User: The target is a putative alkylmercury lyase from Spirochaetota.

Target sequence: MGTMNITFLYFNGCPNSEPTLENLKTALAELNFDADLSIIEVKDPQQAASLGFLGSPSILVEGRDLETGRPPAGSAFSCRIYEIEGRRTGRLPKDYIKARLQSLAQTLG

Starting antibody Fv, numbered sequentially along each chain: VH: QVQLQQSGAELVKPGASVKLSCKASGYTLTLDYIYWVKQRPGQGLEWIGEIQKSNGDTNFNEKFKSKATLTVDKSSSTAYMQLSSLTSEDSAVYYCTRPNDDGYWGQGTLVTVSA VL: DIQMTQSPASLSVSVGETVTITCRASENISNMLAWYQQKQGKSPQLLVYAADFLEDGVPSRFSGSGSGTQYSLKINSLQSEDFGSYYCQHMGGPPWTFGGGTKLEIK

Co-folded model of the target and the binder:
């Protein structure tokens, strides 16, 4: 597999955005993945709809949502809540991101 | 740990200008909006404006558009706010905050405008 | 510009009581609302974002609710460290206006 295209989507004012982005960067570094990271600010609900934005923050790996593993279905211009190991959280932990990246890399490769 | 370190208190005369600073420290911060907020003694919070570090773009509360100038030095991760033509109405604590990183706020800078 | 009307402006209460603070937006803000706590002499701290999500480390006695134009912050079983000022702020686009604040004082 060549360079992996990863997109990080957020809106201005989301307190979870930088912590999740830092975790994503750390996960990529620890996996030694060759990745091309794009950071996109979603500015309004119309842009959210056109991008398939599922809430802030979201991570796409080759167009597939990190959590669902599929292209986004639907959109929301809002914060996004994840359920990780039985806990609700607005940010993605580093180890979760690593596991999801590895799983998606196997599927896409 | 992320910290926002603001410059020290200012005692200035009416009609002068003052330049306040807000420096981010800790891990490398990528998402790059800085908000500035005014709080007069015993009063509420007023959003002054924001600056995007990467391109220098700003948005202002119209009330402050002619009062405040926002700039950024990308190499030092420092945002600046200059307040011009100071009056007693400008005596306040001024905060910077990073809305995209856990909602961290600086410690505030007291500006006192006194003849 | 979106106007935020916060009430009450002040409130005297005892430890252990339950408190509700409200904010009304001049137009629909689609749950894009934050709540802050400011203790005397300190910087504001984020409590709630997106109307009803608690920031990490905030005690569960705090909760946010609401939709459309009407939002509330509730504090159950108020503790001595909860006295101070509370502010709402909409997050729907600049200018990012605050409510007028609520000063919570010990009775």
């Amino acid at each position: 597999m060549g360079t992996m295209n990863i997109t990080f989507l957020y809106f201005n004012g989301c307190p979870n955005s930088e912590p999740t982005l830092e975790n994503l960067k750390t996960a990529l570094a620890e996996l030694n993945f060759d990745a091309d990271l794009s950071i996109i600010e979603v500015k309004d609900p119309q842009q959210a709809a056109s991008l398939g934005f599922l809430g802030s923050p979201s991570i796409l790996v080759e167009g597939r949502d990190l959590e669902t593993g599929r292209p986004p279905a639907g959109s929301a211009f809002s914060c996004r809540i994840y359920e990780i190991e039985g806990r609700r959280t607005g940010r993605l932990p580093k180890d979760y991101i690593k596991a999801r990246l590895q799983s998606l890399a196997q599927t896409l490769g | 740990q992320v910290q926002l370190q603001q410059s020290g208190a200012e005692l200035v005369k009416p009609g002068a200008s003052v330049k306040l600073s807000c420096k981010a420290s800790g891990y490398t911060l990528t998402l790059d909006y800085i908000y500035w907020v005014k709080q007069r003694p015993g009063q509420g919070l007023e959003w002054i404006g924001e600056i995007q570090k990467s391109n220098g773009d700003t948005n202002f509360n119209e009330k402050f558009k002619s009062k405040a100038t926002l700039t950024v030095d990308k190499s030092s991760s420092t945002a600046y706010m200059q307040l011009s033509s100071l009056t007693s109405e400008d005596s306040a604590v001024y905060y910077c905050t990073r809305p995209n990183d856990d909602g961290y706020w600086g410690q505030g800078t007291l500006v006192t405008v006194s003849a | 510009d979106i106007q935020m009307t916060q009430s009450p402006a002040s409130l005297s209460v005892s430890v252990g009581e339950t408190v509700t603070i409200t904010c009304r937006a001049s137009e629909n803000i689609s749950n894009m609302l934050a709540w802050y706590q400011q203790k005397q002499g300190k910087s504001p701290q984020l409590l709630v974002y997106a109307a009803d999500f608690l920031e990490d480390g905030v005690p569960s006695r705090f909760s946010g609710s609401g939709s459309g134009t009407q939002y509330s912050l509730k504090i159950n079983s108020l503790q001595s460290e909860d006295f101070g000022s509370y502010y709402c702020q909409h997050m729907g686009g600049p200018p990012w206006t605050f409510g007028g604040g609520t000063k919570l004082e010990i009775k």

Expert: All structures and binding outcomes here are computed predictions, not experimental measurements.

User: VH D101 rests against target E18. What does D101F do?

Expert: It ranks lower than the starting design, our baseline. Phenylalanine still meets E18, but VH N100 and D102 lose hydrogen bonds to the target backbone at C14 and P15, suggesting that CDR-H3 sits less snugly.

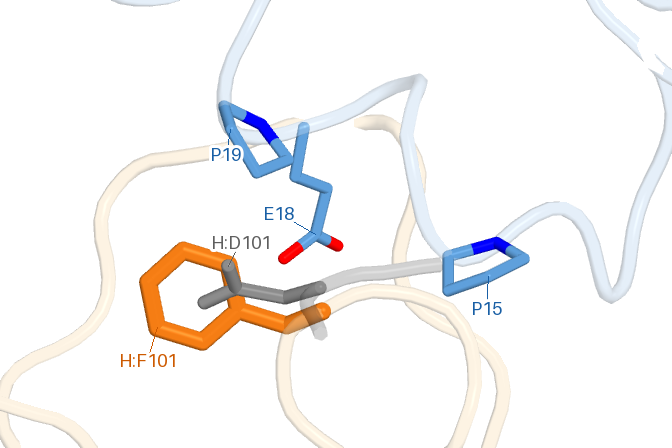
VH D101F beside target P15, E18 and P19, with the old side chain gray, the new one orange and target residues blue. Throughout, dashed lines are the polar contacts of just the one model drawn; some don't hold up in repeat predictions, and the text doesn't count them.

User: What about VH T28I with VL D52E and W96Y? T28 grazes target E18 and E22, D52 has no steady partner, and W96 contacts target N12.

Expert: This variant ranks far worse. No reliable pose emerges, so neither contacts nor a single mutation can be blamed.

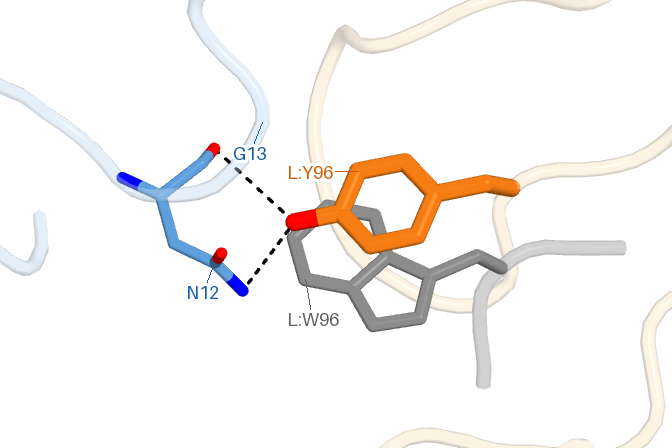
VL W96Y near target N12 and G13.

User: VH L31 nestles among target Y10, S17, E18 and L21, its backbone hydrogen-bonding to E18. How does L31K fare?

Expert: It is predicted to impair binding severely, and its placement is uncertain. Plausibly, this partly hydrophobic site suits leucine better than a charged side chain.

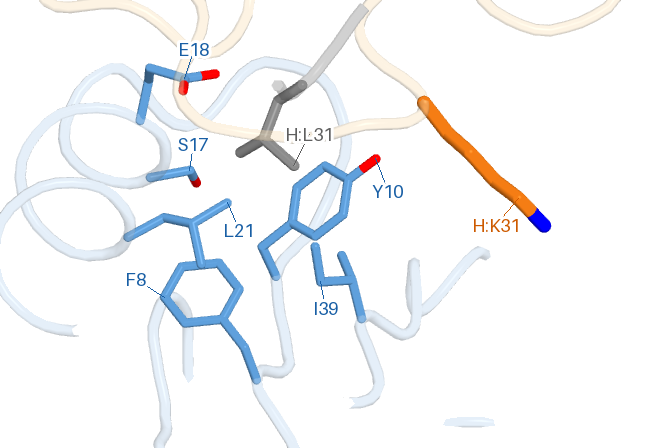
VH L31K laid onto the baseline pose, among target Y10, S17, E18 and L21.

User: VH Y33 touches target N12 and hydrogen-bonds to target E41. And Y33L?

Expert: The calculation disfavors it. The pose shifts, leucine settles against target G13, and VH N100 loses its bonds to target N12, G13 and C14. Tyrosine's reach and hydroxyl probably help keep the binder aligned.

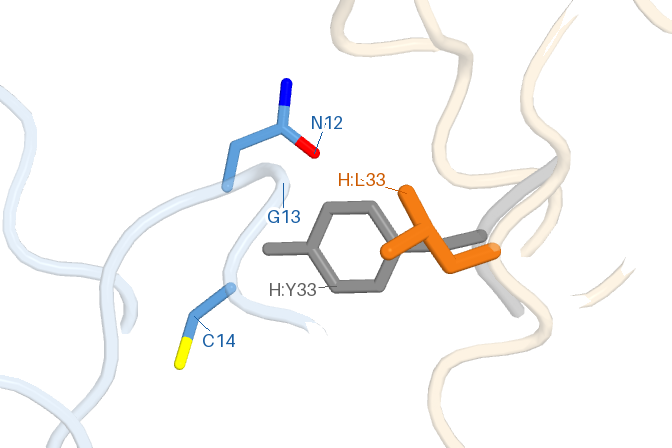
VH Y33L by target N12, G13 and C14, with the old binder laid onto the new pose.

User: Next come VH Y35R, VH E50D and VL D52E. Y35 brushes target N12 and G13, E50 hydrogen-bonds to N12, and D52 lacks a stable contact.

Expert: Together they rank far higher and become the baseline. R35 remains peripheral, D50 keeps the N12 bond, and E52 forms a salt bridge with target R88. Glutamate's extra reach may explain the gain, but no mutation is isolated, and D52E also appears in the earlier, much poorer combination.

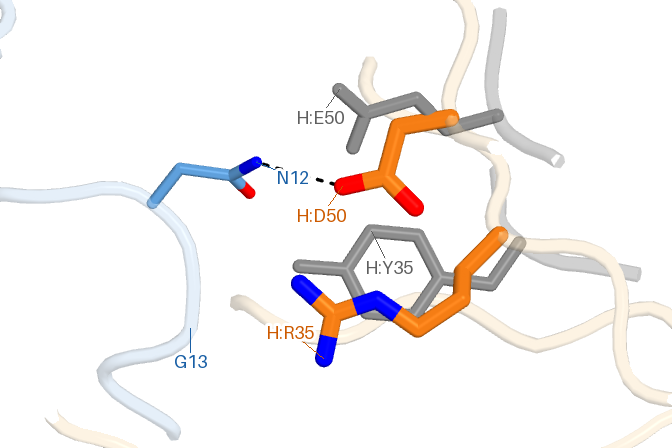
VH Y35R and E50D near target N12 and G13.

User: VL S30 has no consistent target contact. Does S30N matter?

Expert: The ranking is essentially unchanged. Asparagine finds no partner either, so S30 stays.

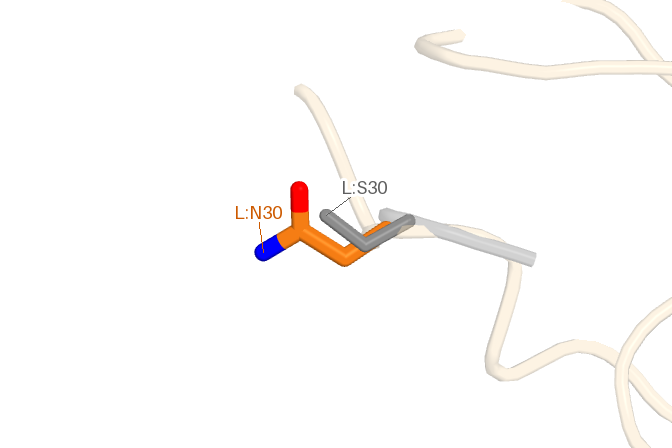
VL S30N, with no target residue close enough to draw.

User: Consider VH T30L, VH N100A and VL F53Y. T30 contacts target L21 and I39 and hydrogen-bonds to E18 and K25. N100 bonds to target N12 and the backbones of G13, C14 and E18. F53 lies against target I81 and R88.

Expert: The combination is predicted to be very damaging. Alanine drops N100's hydrogen bonds, L30 takes over the site VH L31 held, and Y53 adds a bond to R88. Losing the asparagine network is a likely cause, though the rearranged CDR-H1 may contribute.

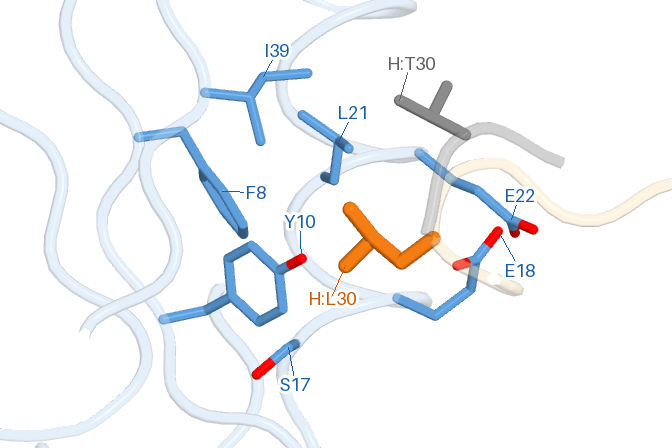
VH T30L among target Y10, S17, E18 and L21.

User: What if VL F53, against target I81 and R88, changes alone through F53L?

Expert: That is predicted to improve binding and is carried forward. Leucine keeps both contacts and adds target T89, although salt bridges elsewhere to target E18 and R91 disappear. A smaller, branched hydrophobe may fit this surface better than a flat ring.

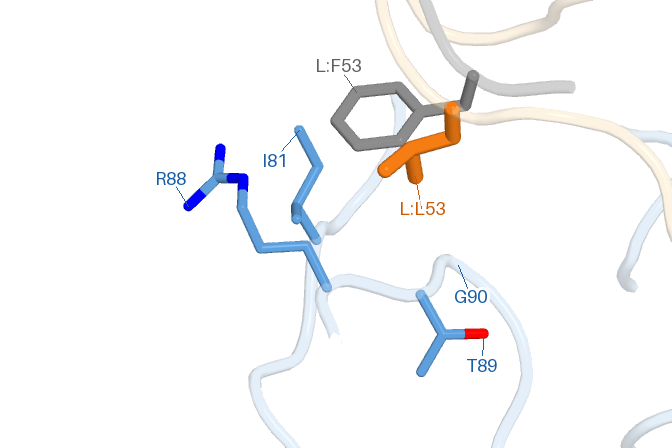
VL F53L against target I81, R88 and T89.

User: VL M91 touches target P15 and C79. How about M91F?

Expert: It ranks about level, so methionine remains. The ring meets target F11 instead, and VL CDR-L1 gains contacts with target F77 and C79 while VL W96 leaves target N12. These changes may cancel.

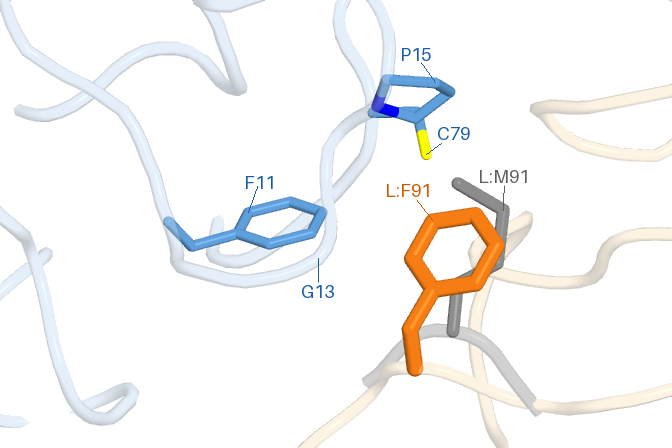
VL M91F near target F11, P15 and C79.

User: And VH R98F, VH D102F and VL L54R together? R98 and L54 have no steady contacts, while D102 makes a backbone bond to target P15 and a salt bridge with target R91.

Expert: This variant ranks worse. F102 retains the backbone bond and leans on target P19 and R91, while the other new residues stay unengaged. The lost charge pair may matter, but indirect effects of the accompanying mutations cannot be excluded.

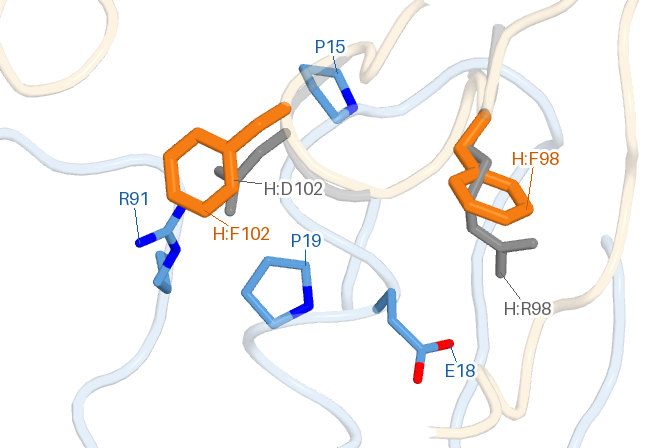
VH D102F and R98F, with target P15, P19 and R91.

User: VH N100 hydrogen-bonds to target N12, G13, C14 and E18. What happens with N100Y alone?

Expert: The calculation strongly disfavors it. The pose moves, those bonds vanish, and tyrosine merely rests on target P15. Asparagine's compact amide, both donor and acceptor, apparently fits this loop in a way neither tyrosine nor alanine reproduces.

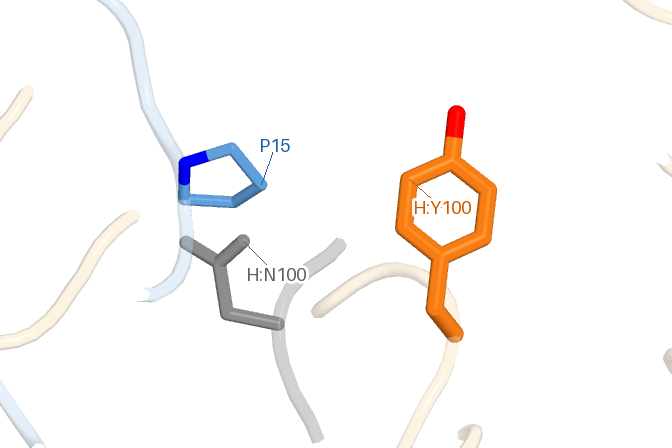
VH N100Y by target P15, with the old binder laid onto the new pose.

User: In the baseline, VL D56 forms a salt bridge with target R91. What does D56T do?

Expert: It is predicted to be tolerated, without a gain, and is not kept. Threonine only skims R91, so this bridge seems dispensable, perhaps because VH D102 also pairs with that arginine.

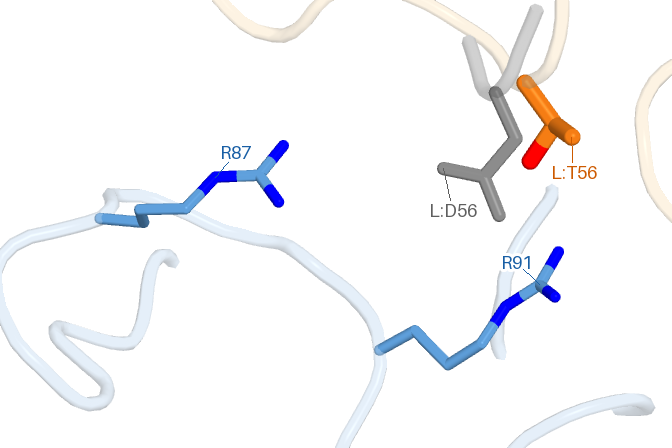
VL D56T near target R87 and R91.

User: VL G92 lightly touches target F77. How does G92Y compare?

Expert: It ranks higher and becomes the baseline. Tyrosine lies against target P45 and F77, probably covering hydrophobic surface that glycine leaves open. CDR-L1 also gains contacts with F77 and C79, but M91F produces those without benefit, which points to the new ring itself.

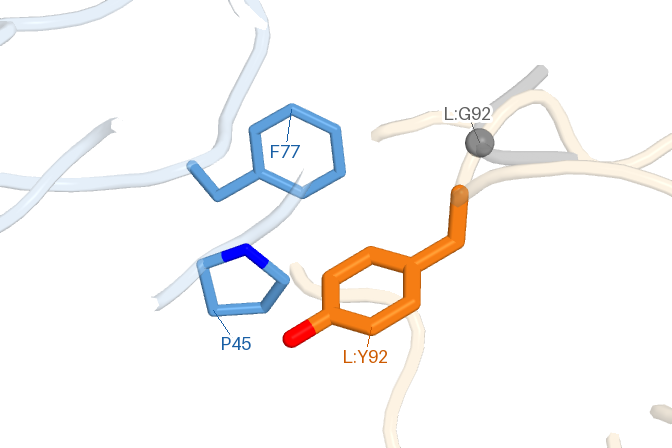
VL G92Y against target P45 and F77.

User: VH T30 touches target L21 and hydrogen-bonds to E18 and K25. And T30Y?

Expert: The calculation shows no clear preference, so threonine stays. Tyrosine lies along L21 and K25, and its broader surface may offset the lost hydrogen bonds.

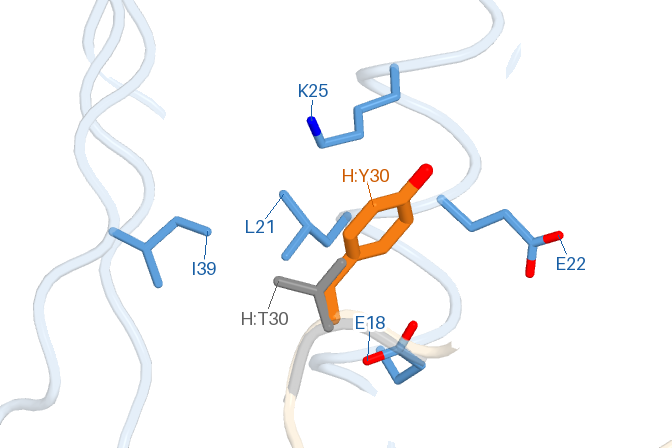
VH T30Y near target E18, L21 and K25.

User: Back at VH D101, beside target E18, what about D101Y?

Expert: It ranks much the same and is not adopted. Tyrosine contacts target E18 and P19. A ring can therefore fit here, and phenylalanine's poorer showing could reflect either its missing hydroxyl or the different baseline.

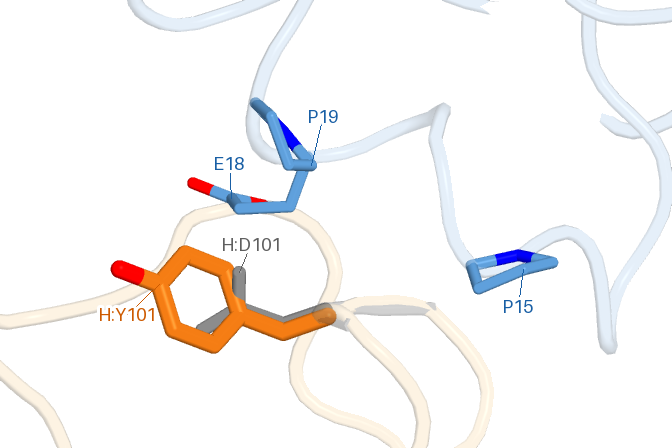
VH D101Y beside target P15, E18 and P19.

User: What about VH L31K, D50E and G103L together? L31 sits among target Y10, S17, E18 and L21, D50 bonds to target N12, and G103 grazes target P15.

Expert: The set is predicted to be neutral and is not kept. K31 turns to form a salt bridge with target E41, though near the like-charged K43, while VH L29 takes over contact with L21. E50 preserves the N12 bond and L103 meets P15. This rearrangement may be why lysine is tolerated here, unlike before, but the accompanying mutations and newer baseline leave the cause open.

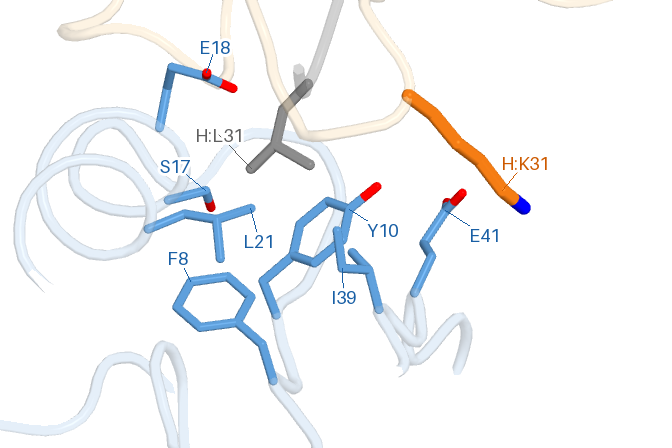
VH L31K with target Y10, E18, L21 and E41.

User: Which design is best overall, and what does this target want?

Expert: The best carries VH Y35R and E50D with VL D52E, F53L and G92Y. It ranks far above the start, with a confidently predicted interface.

Final sequence: VH: QVQLQQSGAELVKPGASVKLSCKASGYTLTLDYIRWVKQRPGQGLEWIGDIQKSNGDTNFNEKFKSKATLTVDKSSSTAYMQLSSLTSEDSAVYYCTRPNDDGYWGQGTLVTVSA VL: DIQMTQSPASLSVSVGETVTITCRASENISNMLAWYQQKQGKSPQLLVYAAELLEDGVPSRFSGSGSGTQYSLKINSLQSEDFGSYYCQHMYGPPWTFGGGTKLEIK

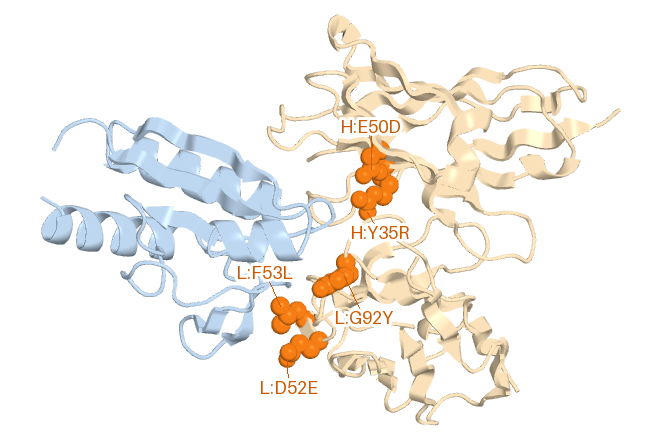
The final complex, with the target pale blue, the binder pale orange and side chains that differ from the start as orange spheres.

The predictions favor a polar core: asparagine at VH 100 bonding to the target's N12–C14 loop, tyrosine at VH 33 reaching target E41, and an acid at VH 50 for target N12. Beside it, leucine at VH 31 covers target Y10 and L21. On VL, they favor leucine at 53 against target I81, R88 and T89, and tyrosine at 92 over target P45 and F77. Acids at VL 52 and VH 102, facing target R88 and R91, also look useful, though neither is tested alone.

VH 30 and VL 30, 56 and 91 tolerate the substitutions tried. The calculations argue against replacing VH N100, shortening VH Y33 to leucine, or introducing lysine at VH 31 or phenylalanine at VH 101 without compensating changes.